The target was a DUF4325 domain-containing protein from Streptococcus.

Target sequence: MEIVNVKEVIGSKLATSSDKGLLLYKILVEKVSNKEPVTVDFSDIKTVIPSFTNKAFGKLFDVINLTEYKDLIRYNEDINELFMDCINYSIENSTTKREQYKAEMNKMYQEIEEQNA

Starting antibody Fv, numbered sequentially along each chain: VH: EVQLVESGGGLVQPGGSLRLSCAASGFYIQLRAMNWVRQAPGKGLEWVGEIGNEGTGGTTHYAESVKGRFTISRDDSKNSLYLQMNSLKTEDTAVYYCARKGFSITVPSKGYKGSNPWGQGTTVTVSS VL: DIVMTQTPLSLSVTPGQPASISCKSSQSLLNFFGIIALNWVLQKPGQSPQRLIYEASKRASGVPDRFSGSGSGTDFTLKISRVEAEDVGVYYCMQEYSPLTFGQGTKLEIK

Co-folded model of the target and the binder:
Amino acid sequence: MEIVNVKEVIGSKLATSSDKGLLLYKILVEKVSNKEPVTVDFSDIKTVIPSFTNKAFGKLFDVINLTEYKDLIRYNEDINELFMDCINYSIENSTTKREQYKAEMNKMYQEIEEQNA
Amino acid sequence: EVQLVESGGGLVQPGGSLRLSCAASGFYIQLRAMNWVRQAPGKGLEWVGEIGNEGTGGTTHYAESVKGRFTISRDDSKNSLYLQMNSLKTEDTAVYYCARKGFSITVPSKGYKGSNPWGQGTTVTVSS
Amino acid sequence: DIVMTQTPLSLSVTPGQPASISCKSSQSLLNFFGIIALNWVLQKPGQSPQRLIYEASKRASGVPDRFSGSGSGTDFTLKISRVEAEDVGVYYCMQEYSPLTFGQGTKLEIK
């Protein structure tokens, strides 16, 4: 299983911006698209906030589902609980917004069909 | 370590008001749905209300027994949760706890088990 | 509201013997992500509640392995393989699928 060191990827101990999140996303999206399991190593990171995790992890769900996520993504065993909270928040929030969008689109299509009937 | 510390309880007359606080440490309060739960003397646990996380817009929901009288709020900069209680009744007498709601998804990490999400409680007595 | 029904409401157990508590929910607690939103909480005498089990079967930090949870859908069970004196208290099942609701509680005593 390949290890992706977050500090090495983003060049900082501070995982605090969407730009840095995009750097990690680019590595992860390639791994998951090739079905390559990866361990994401936060050992050298001091700070994580949602702007980073929204881009690095939330965005992955544009191309994978929860089953694929559970199969392919792992974290270092001693990852800071606060970092896991940010990751979980980003994934949960992103997934919820996708379900809301689908429901809105379905309602719109039903209204169009009713008008044309 | 996750800690929740409730405060602001006391003795108040029926019809009165009281504001409870819950100070959180060890996690970012805005990332979690947070709850108030109460326990009347000699009774079981009863849900009072919930405030959603930042991603849901911080929406609130209340038990029917307190709706219109109680208001939940959150101050992310102080990492704190609040319960404003108005028009208090004797049946509101209880120990009040704040509690952290779990996430809806599992994180694929062997070492992550989570902490106890309950505080020690603060006592509210509504009596003439 | 999801109604949580516990049985029994009271349990008296000889030390060293097993104990079992049942909880039924009025609807499935399996969420869209495949997570069972069922917790078991213990309130020891004079103390605040503490979480024992989350996601129906996962032990919280510091919880002894004599505690185990099982079940899916609407039927859940908490088991204590060998009851010890410090296990006395009131056990609640609690769901997190929607706004929290609790079972009535099961008082565990040593006889």

None of these antibodies was made or assayed, so every structure and binding outcome is a prediction.

## Round 1: F27I+Y112L

Bearing heavy-chain F27I+Y112L, the antibody was predicted to bind as strongly as its parent, the starting design. Position 27 in CDR-H1 only grazed target Leu82 and Asp85 with either side chain. In CDR-H3, Leu112 kept the tyrosine's contact with target Glu81 but lost its packing on Met84 and hydrogen bond to Asp85. A new hydrogen bond from heavy-chain Tyr28 to the backbone of target Val48 may have compensated. Neither replacement was kept.

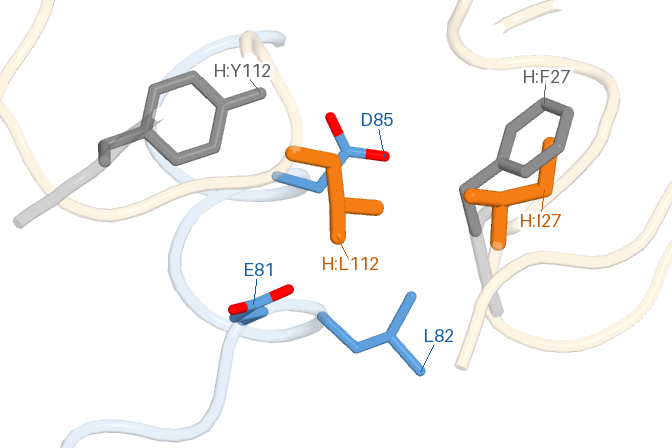
Heavy-chain F27I+Y112L near target Glu81, Leu82 and Asp85, with the parent laid onto the new pose, old side chains gray, new ones orange and target residues blue. Each close-up shows one of several predicted models, with close polar atoms joined by dashes; the discussion ignores those that don't recur across predictions.

## Round 2: F103Y+S104R

The heavy-chain F103Y+S104R variant engaged the target about as strongly as the parent in the prediction, and was set aside. Tyr103 added a hydrogen bond to target Asp85 but gave up packing on Tyr89 and Glu92. Arg104 exchanged the serine's hydrogen bonds to target Glu92 for packing there, a hydrogen bond to Thr96 and a salt bridge with Glu99. Heavy-chain Tyr112 also lost its bond to target Asp85, so gains and losses plausibly cancelled.

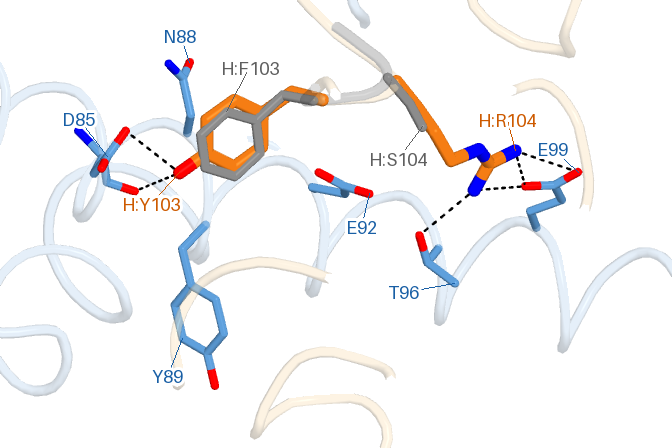
Heavy-chain F103Y+S104R with target Asp85, Tyr89, Glu92, Thr96 and Glu99.

## Round 3: F103Y

Introduced into the parent alone, heavy-chain F103Y produced no net change in predicted binding. Phenylalanine had lain across target Asp85, Asn88, Tyr89 and Glu92, whereas tyrosine rested on Asp85 and Asn88 and hydrogen-bonded to Asp85. A hydroxyl must give up bonds to water to make such a contact, which may have limited its value. Phe103 stayed.

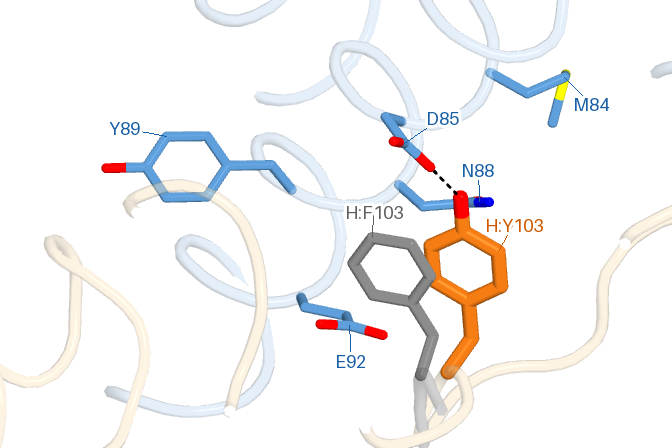
Heavy-chain F103Y with target Asp85, Asn88, Tyr89 and Glu92.

## Round 4: T106V+Y112K

The heavy-chain T106V+Y112K form was computed to perform on a par with the parent and was not retained. Thr106 had only brushed target Lys70, while valine nestled against Tyr75, Met84, Ile87 and Asn88. Lys112 held none of the tyrosine's contacts with target Glu81, Met84 and Asp85. Nearby, heavy-chain Lys110 reached target Glu77 and heavy-chain Val107 left target Asn88. Better nonpolar packing at 106 may have offset the loss at 112.

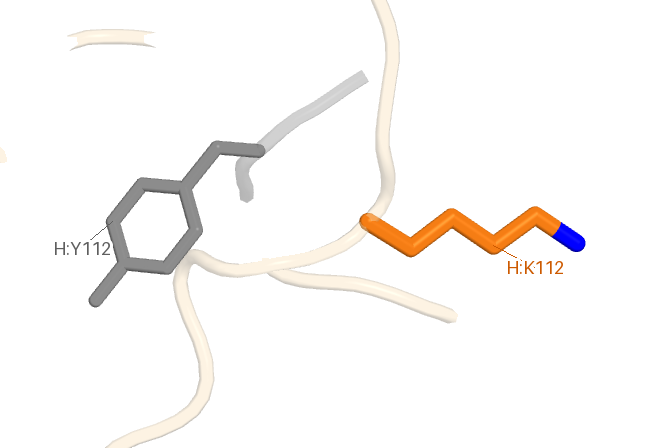
Heavy-chain Y112K, with the parent laid onto the new pose and no target residue near enough to draw.

## Round 5: I105V

For heavy-chain I105V, the predicted effect on binding was favorable, and the variant became the parent. Valine, shorter by a carbon, still packed against target Leu66 and Glu92 but no longer reached Ile91 in this model. Heavy-chain Val107 traded packing on target Asn88 for a backbone hydrogen bond to it, heavy-chain Ser109 met target Met84, and light-chain Phe33 met target Glu99. The smaller side chain may have let CDR-H3 settle more comfortably.

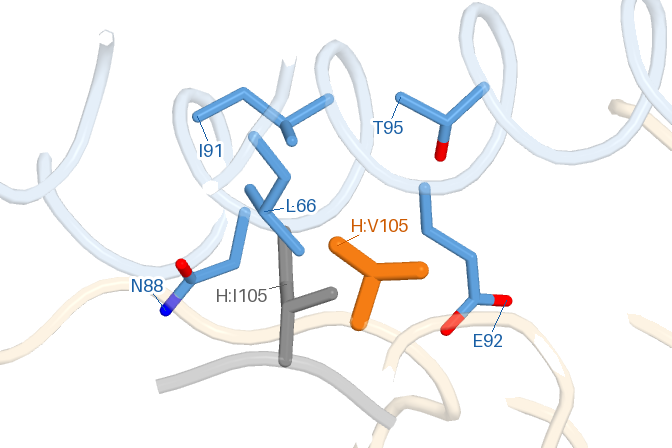
Heavy-chain I105V with target Leu66, Asn88, Ile91 and Glu92.

## Round 6: L31D

With heavy-chain L31D, the antibody was predicted to bind far less strongly than the parent. Leu31 in CDR-H1 had sat against target Pro50, Cys86 and Tyr89, a largely nonpolar patch. The variant could not be placed reliably on the target, so its contacts were unknown. Burying a carboxylate there, near the like charge of target Asp85, would probably be costly. Leucine was retained.

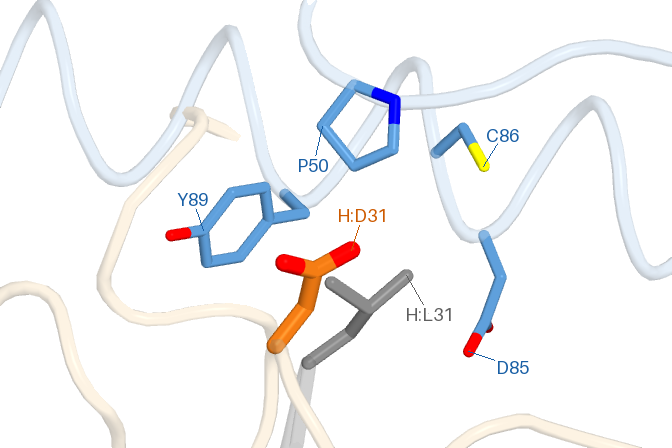
Heavy-chain L31D laid onto the parent's pose, with target Pro50, Asp85, Cys86 and Tyr89.

## Round 7: K110P

The heavy-chain K110P variant was modelled as engaging the target more strongly than the parent did, and it was carried forward. Proline preserved the lysine's packing against target Glu77 while giving up the salt bridge. Heavy-chain Arg100 gained a salt bridge with target Glu81, and heavy-chain Ser115 a backbone hydrogen bond to it. Heavy-chain Tyr28 bonded to the backbone of target Val48, although heavy-chain Tyr112 lost its bond to target Asp85. Because proline restricts the backbone, it may have steadied a useful CDR-H3 shape.

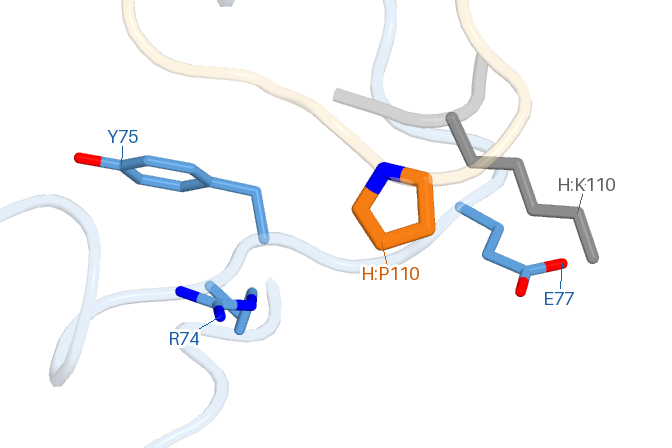
Heavy-chain K110P with target Arg74, Tyr75 and Glu77.

## Round 8: V105T+T106Y

Placed in the parent, heavy-chain V105T+T106Y produced a loss in predicted binding and was dropped. Thr105 hydrogen-bonded to target Glu92 but lost the valine's nonpolar contact with Leu66. Tyr106 merely skimmed target Lys70 and Asn88, where threonine had packed against Asn88. Heavy-chain Val107 reached target Lys70, but heavy-chain Asn53 and Ser104 lost hydrogen bonds to target Glu92, and heavy-chain Arg100 lost a salt bridge with target Asp85. Polarity at 105, bulk at 106 or both could have been responsible.

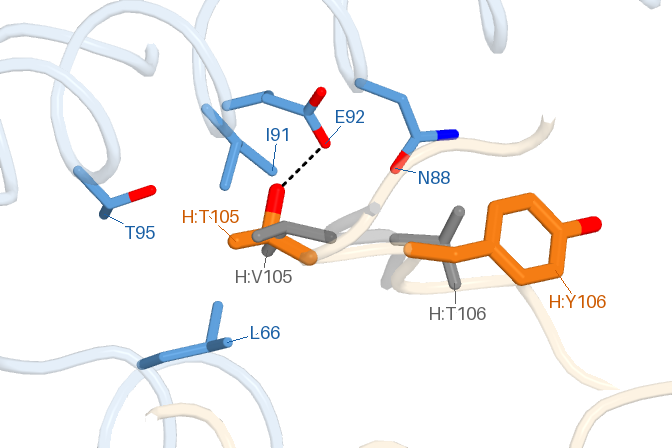
Heavy-chain V105T+T106Y with target Leu66, Asn88, Ile91 and Glu92.

## Round 9: G26L

Against the target, the heavy-chain G26L form was expected to do about as well as the parent. Glycine and leucine alike made only glancing contact with target Leu82, suggesting that this position lay too far out for added nonpolar surface to help. The parent was unchanged.

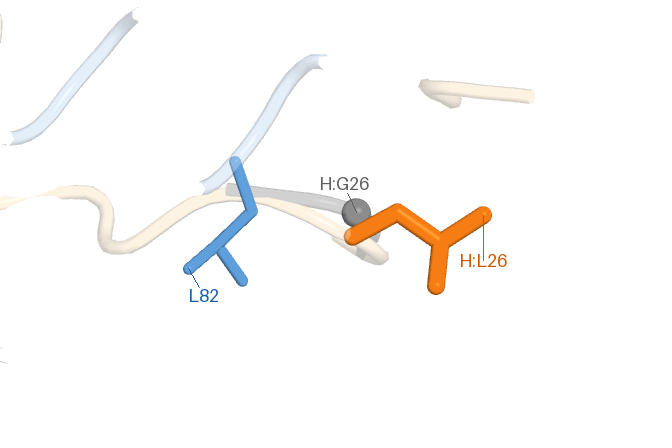
Heavy-chain G26L beside target Leu82.

## Round 10: N53W+R100L

The computed effect of heavy-chain N53W+R100L on binding was strongly unfavorable, and the pair was discarded. In the parent, Asn53 in CDR-H2 leaned on target Tyr89 and hydrogen-bonded to Glu92, while Arg100 formed salt bridges with target Glu81 and Asp85. No trustworthy complex emerged for the variant. Tryptophan may have crowded its site and leucine could not pair with the acids, but their effects could not be separated.

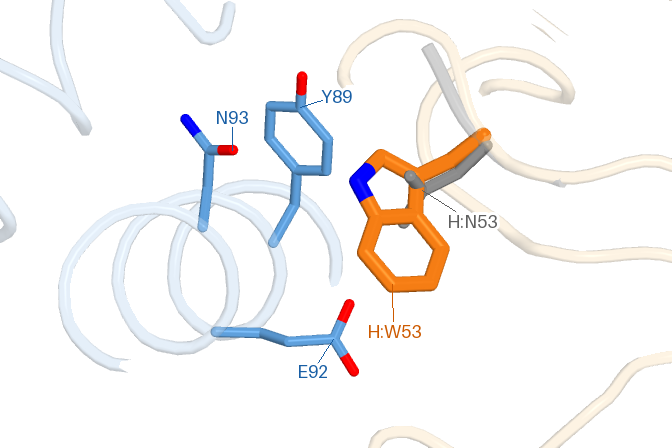
Heavy-chain N53W laid onto the parent's pose, with target Tyr89, Glu92 and Asn93.

## Round 11: Heavy-chain R32F + light-chain F32I

Carrying heavy-chain R32F + light-chain F32I, the antibody was predicted to bind more strongly and became the parent. Heavy-chain Phe32 packed against target Asp85 in place of the arginine's salt bridge, while light-chain Ile32 maintained the contact with target Glu99. Heavy-chain Leu31 gained target Asp85 and lost Pro50, and heavy-chain Tyr28 let go of target Val48 and Cys86. These contacts did not readily explain the gain, and neither replacement was tried alone.

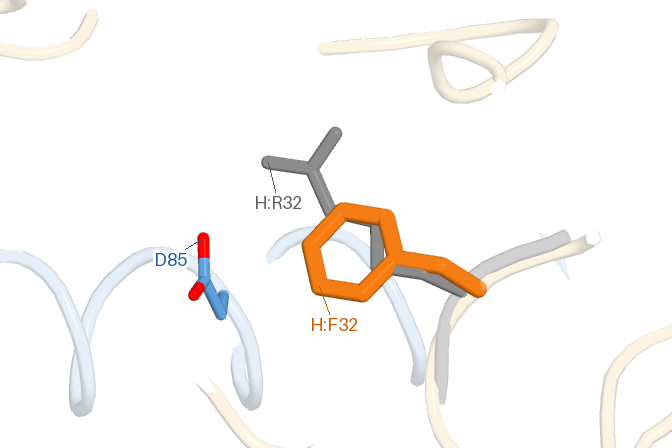
Heavy-chain R32F beside target Asp85.

## Round 12: S115N

The heavy-chain S115N variant was predicted to engage the target as strongly as the parent did. By this stage Ser115 made only slight contact with target Glu81, and asparagine found no lasting partner. There was apparently little to lose here, and serine stayed.

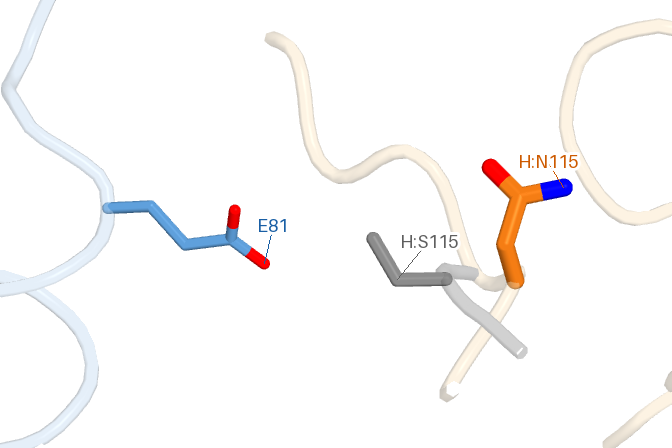
Heavy-chain S115N near target Glu81.

## Round 13: G55F

Added to the parent, heavy-chain G55F lowered modelled binding and was rejected. Gly55 in CDR-H2 had made a backbone hydrogen bond to target Tyr89. Phenylalanine spread over target Tyr89, Asn93, Thr96 and Lys97, but that bond disappeared, as did the one from heavy-chain Asn53 to target Glu92. Glycine may have permitted a backbone geometry worth more than the extra packing.

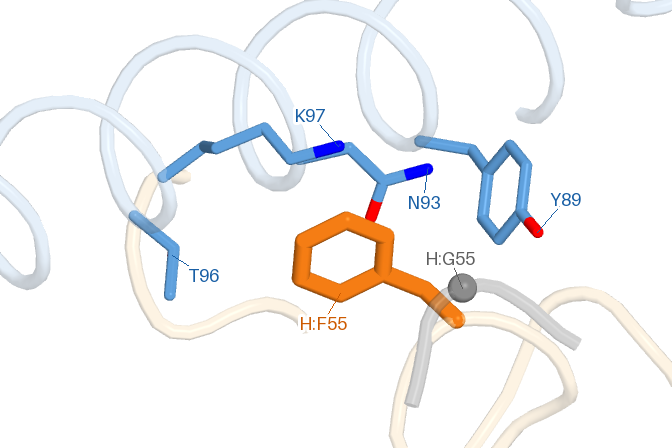
Heavy-chain G55F with target Tyr89, Asn93, Thr96 and Lys97.

## Round 14: L31F

The heavy-chain L31F form performed on a par with the parent in the prediction and was not adopted. Phenylalanine kept the leucine's contacts with target Asp85, Cys86 and Tyr89 and extended to Pro50. Set beside L31D, this suggested that position 31 needed nonpolar character but gained little from greater size.

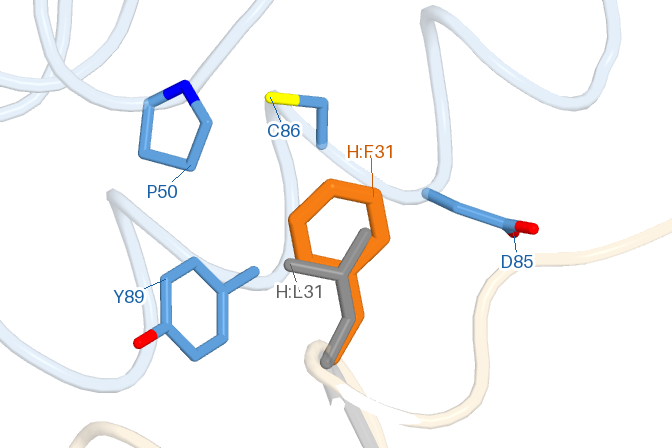
Heavy-chain L31F with target Pro50, Asp85, Cys86 and Tyr89.

## Round 15: F32N+E54H

For heavy-chain F32N+E54H, the predicted effect on binding was highly unfavorable, so the parent stood. Asn32 lost the ring's packing on target Asp85 and found no stable substitute. Position 54 hardly touched target Tyr89 either way. Target Glu92 also lost hydrogen bonds from heavy-chain Asn53 and Ser104 and packing from heavy-chain Phe103. Either replacement might have unsettled the neighboring loops that gripped this glutamate.

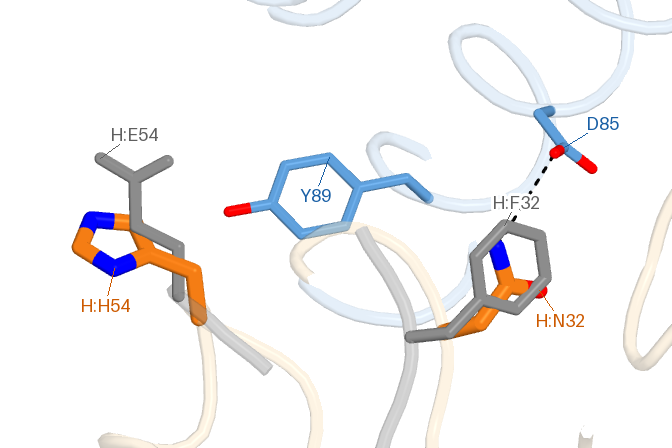
Heavy-chain F32N+E54H with target Asp85 and Tyr89.

## Round 16: P108E

Bearing heavy-chain P108E, the antibody was computed to bind with essentially unchanged strength. Proline had rested on target Lys70, whereas glutamate only brushed Met84 and formed no salt bridge. Heavy-chain Val107 took over the contact with target Lys70, perhaps cushioning the change, while heavy-chain Phe103 lost its packing on target Asp85. Pro108 was kept.

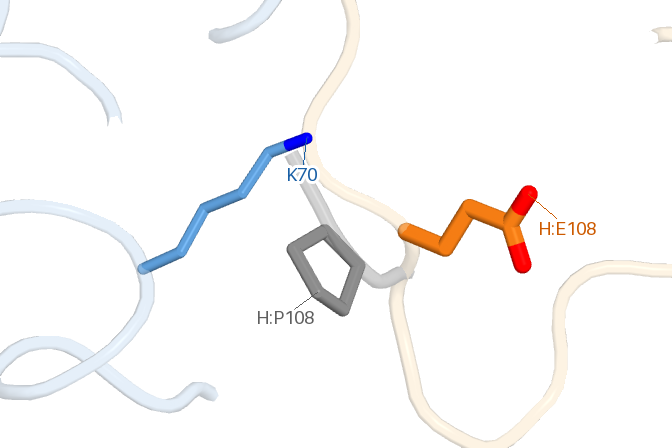
Heavy-chain P108E near target Lys70.

## Round 17: G26R

The heavy-chain G26R variant was expected to engage the target about as strongly as the parent, and it was not kept. Like glycine and leucine before it, arginine scarcely reached target Leu82, consistent with a peripheral position indifferent to these side chains.

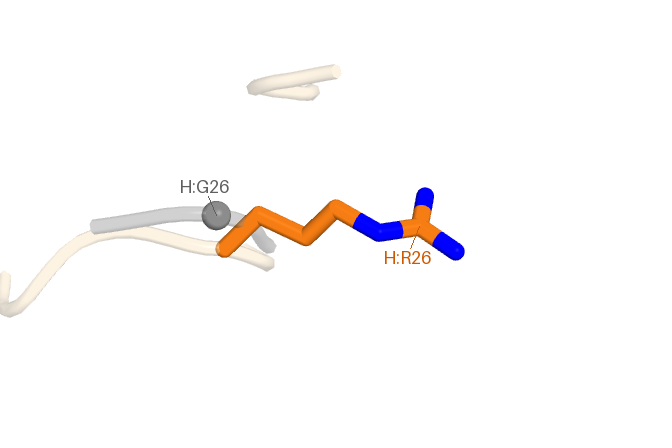
Heavy-chain G26R, with no target residue near enough to draw.

## The final design

The best design came from round 11 and combined heavy-chain R32F+I105V+K110P with light-chain F32I. Its predicted binding was far better than that of the start, and its interface was modelled with confidence.

Final sequence: VH: EVQLVESGGGLVQPGGSLRLSCAASGFYIQLFAMNWVRQAPGKGLEWVGEIGNEGTGGTTHYAESVKGRFTISRDDSKNSLYLQMNSLKTEDTAVYYCARKGFSVTVPSPGYKGSNPWGQGTTVTVSS VL: DIVMTQTPLSLSVTPGQPASISCKSSQSLLNIFGIIALNWVLQKPGQSPQRLIYEASKRASGVPDRFSGSGSGTDFTLKISRVEAEDVGVYYCMQEYSPLTFGQGTKLEIK

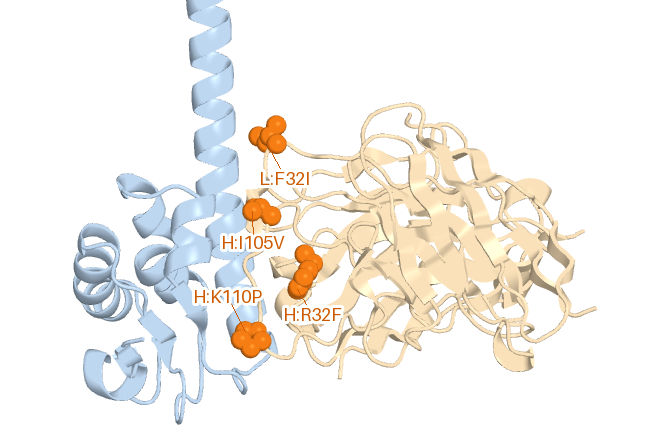
The whole final complex, with the target pale blue, the antibody pale orange and side chains that differ from the start as orange spheres.

The predictions favored a close fit along the target's helical surface from Leu82 to Glu99, especially around Tyr89 and Glu92. On the heavy chain, that meant small hydrogen-bonding residues, Asn53 and Ser104, facing target Glu92, with Gly55 offering its backbone to target Tyr89 and an aromatic ring at 103 lying across the helix. Position 31 suited a nonpolar side chain, leucine or phenylalanine, against target Cys86 and Tyr89. Heavy-chain Phe32 on target Asp85 and light-chain Ile32 on target Glu99 were favored as a pair.

Compact nonpolar residues in CDR-H3 covered the adjoining surface: Val105 on target Leu66 and Ile91, Val107 on target Tyr69 and Ile91, and Pro110 on target Tyr75 and Glu77. Light-chain Phe33 added packing on target Leu66, Thr95 and Glu99.

The predictions disfavored an acid at heavy-chain 31, a large ring at 55, and the heavy-chain pairs V105T+T106Y, N53W+R100L and F32N+E54H. Lost hydrogen bonds to target Glu92 recurred among variants predicted to be weaker, although F103Y+S104R absorbed such a loss while making new polar contacts. Replacements at heavy-chain 26, 108 and 115 changed little. Overall, the predictions appeared to reward well-seated loops more than added bulk or any individual salt bridge.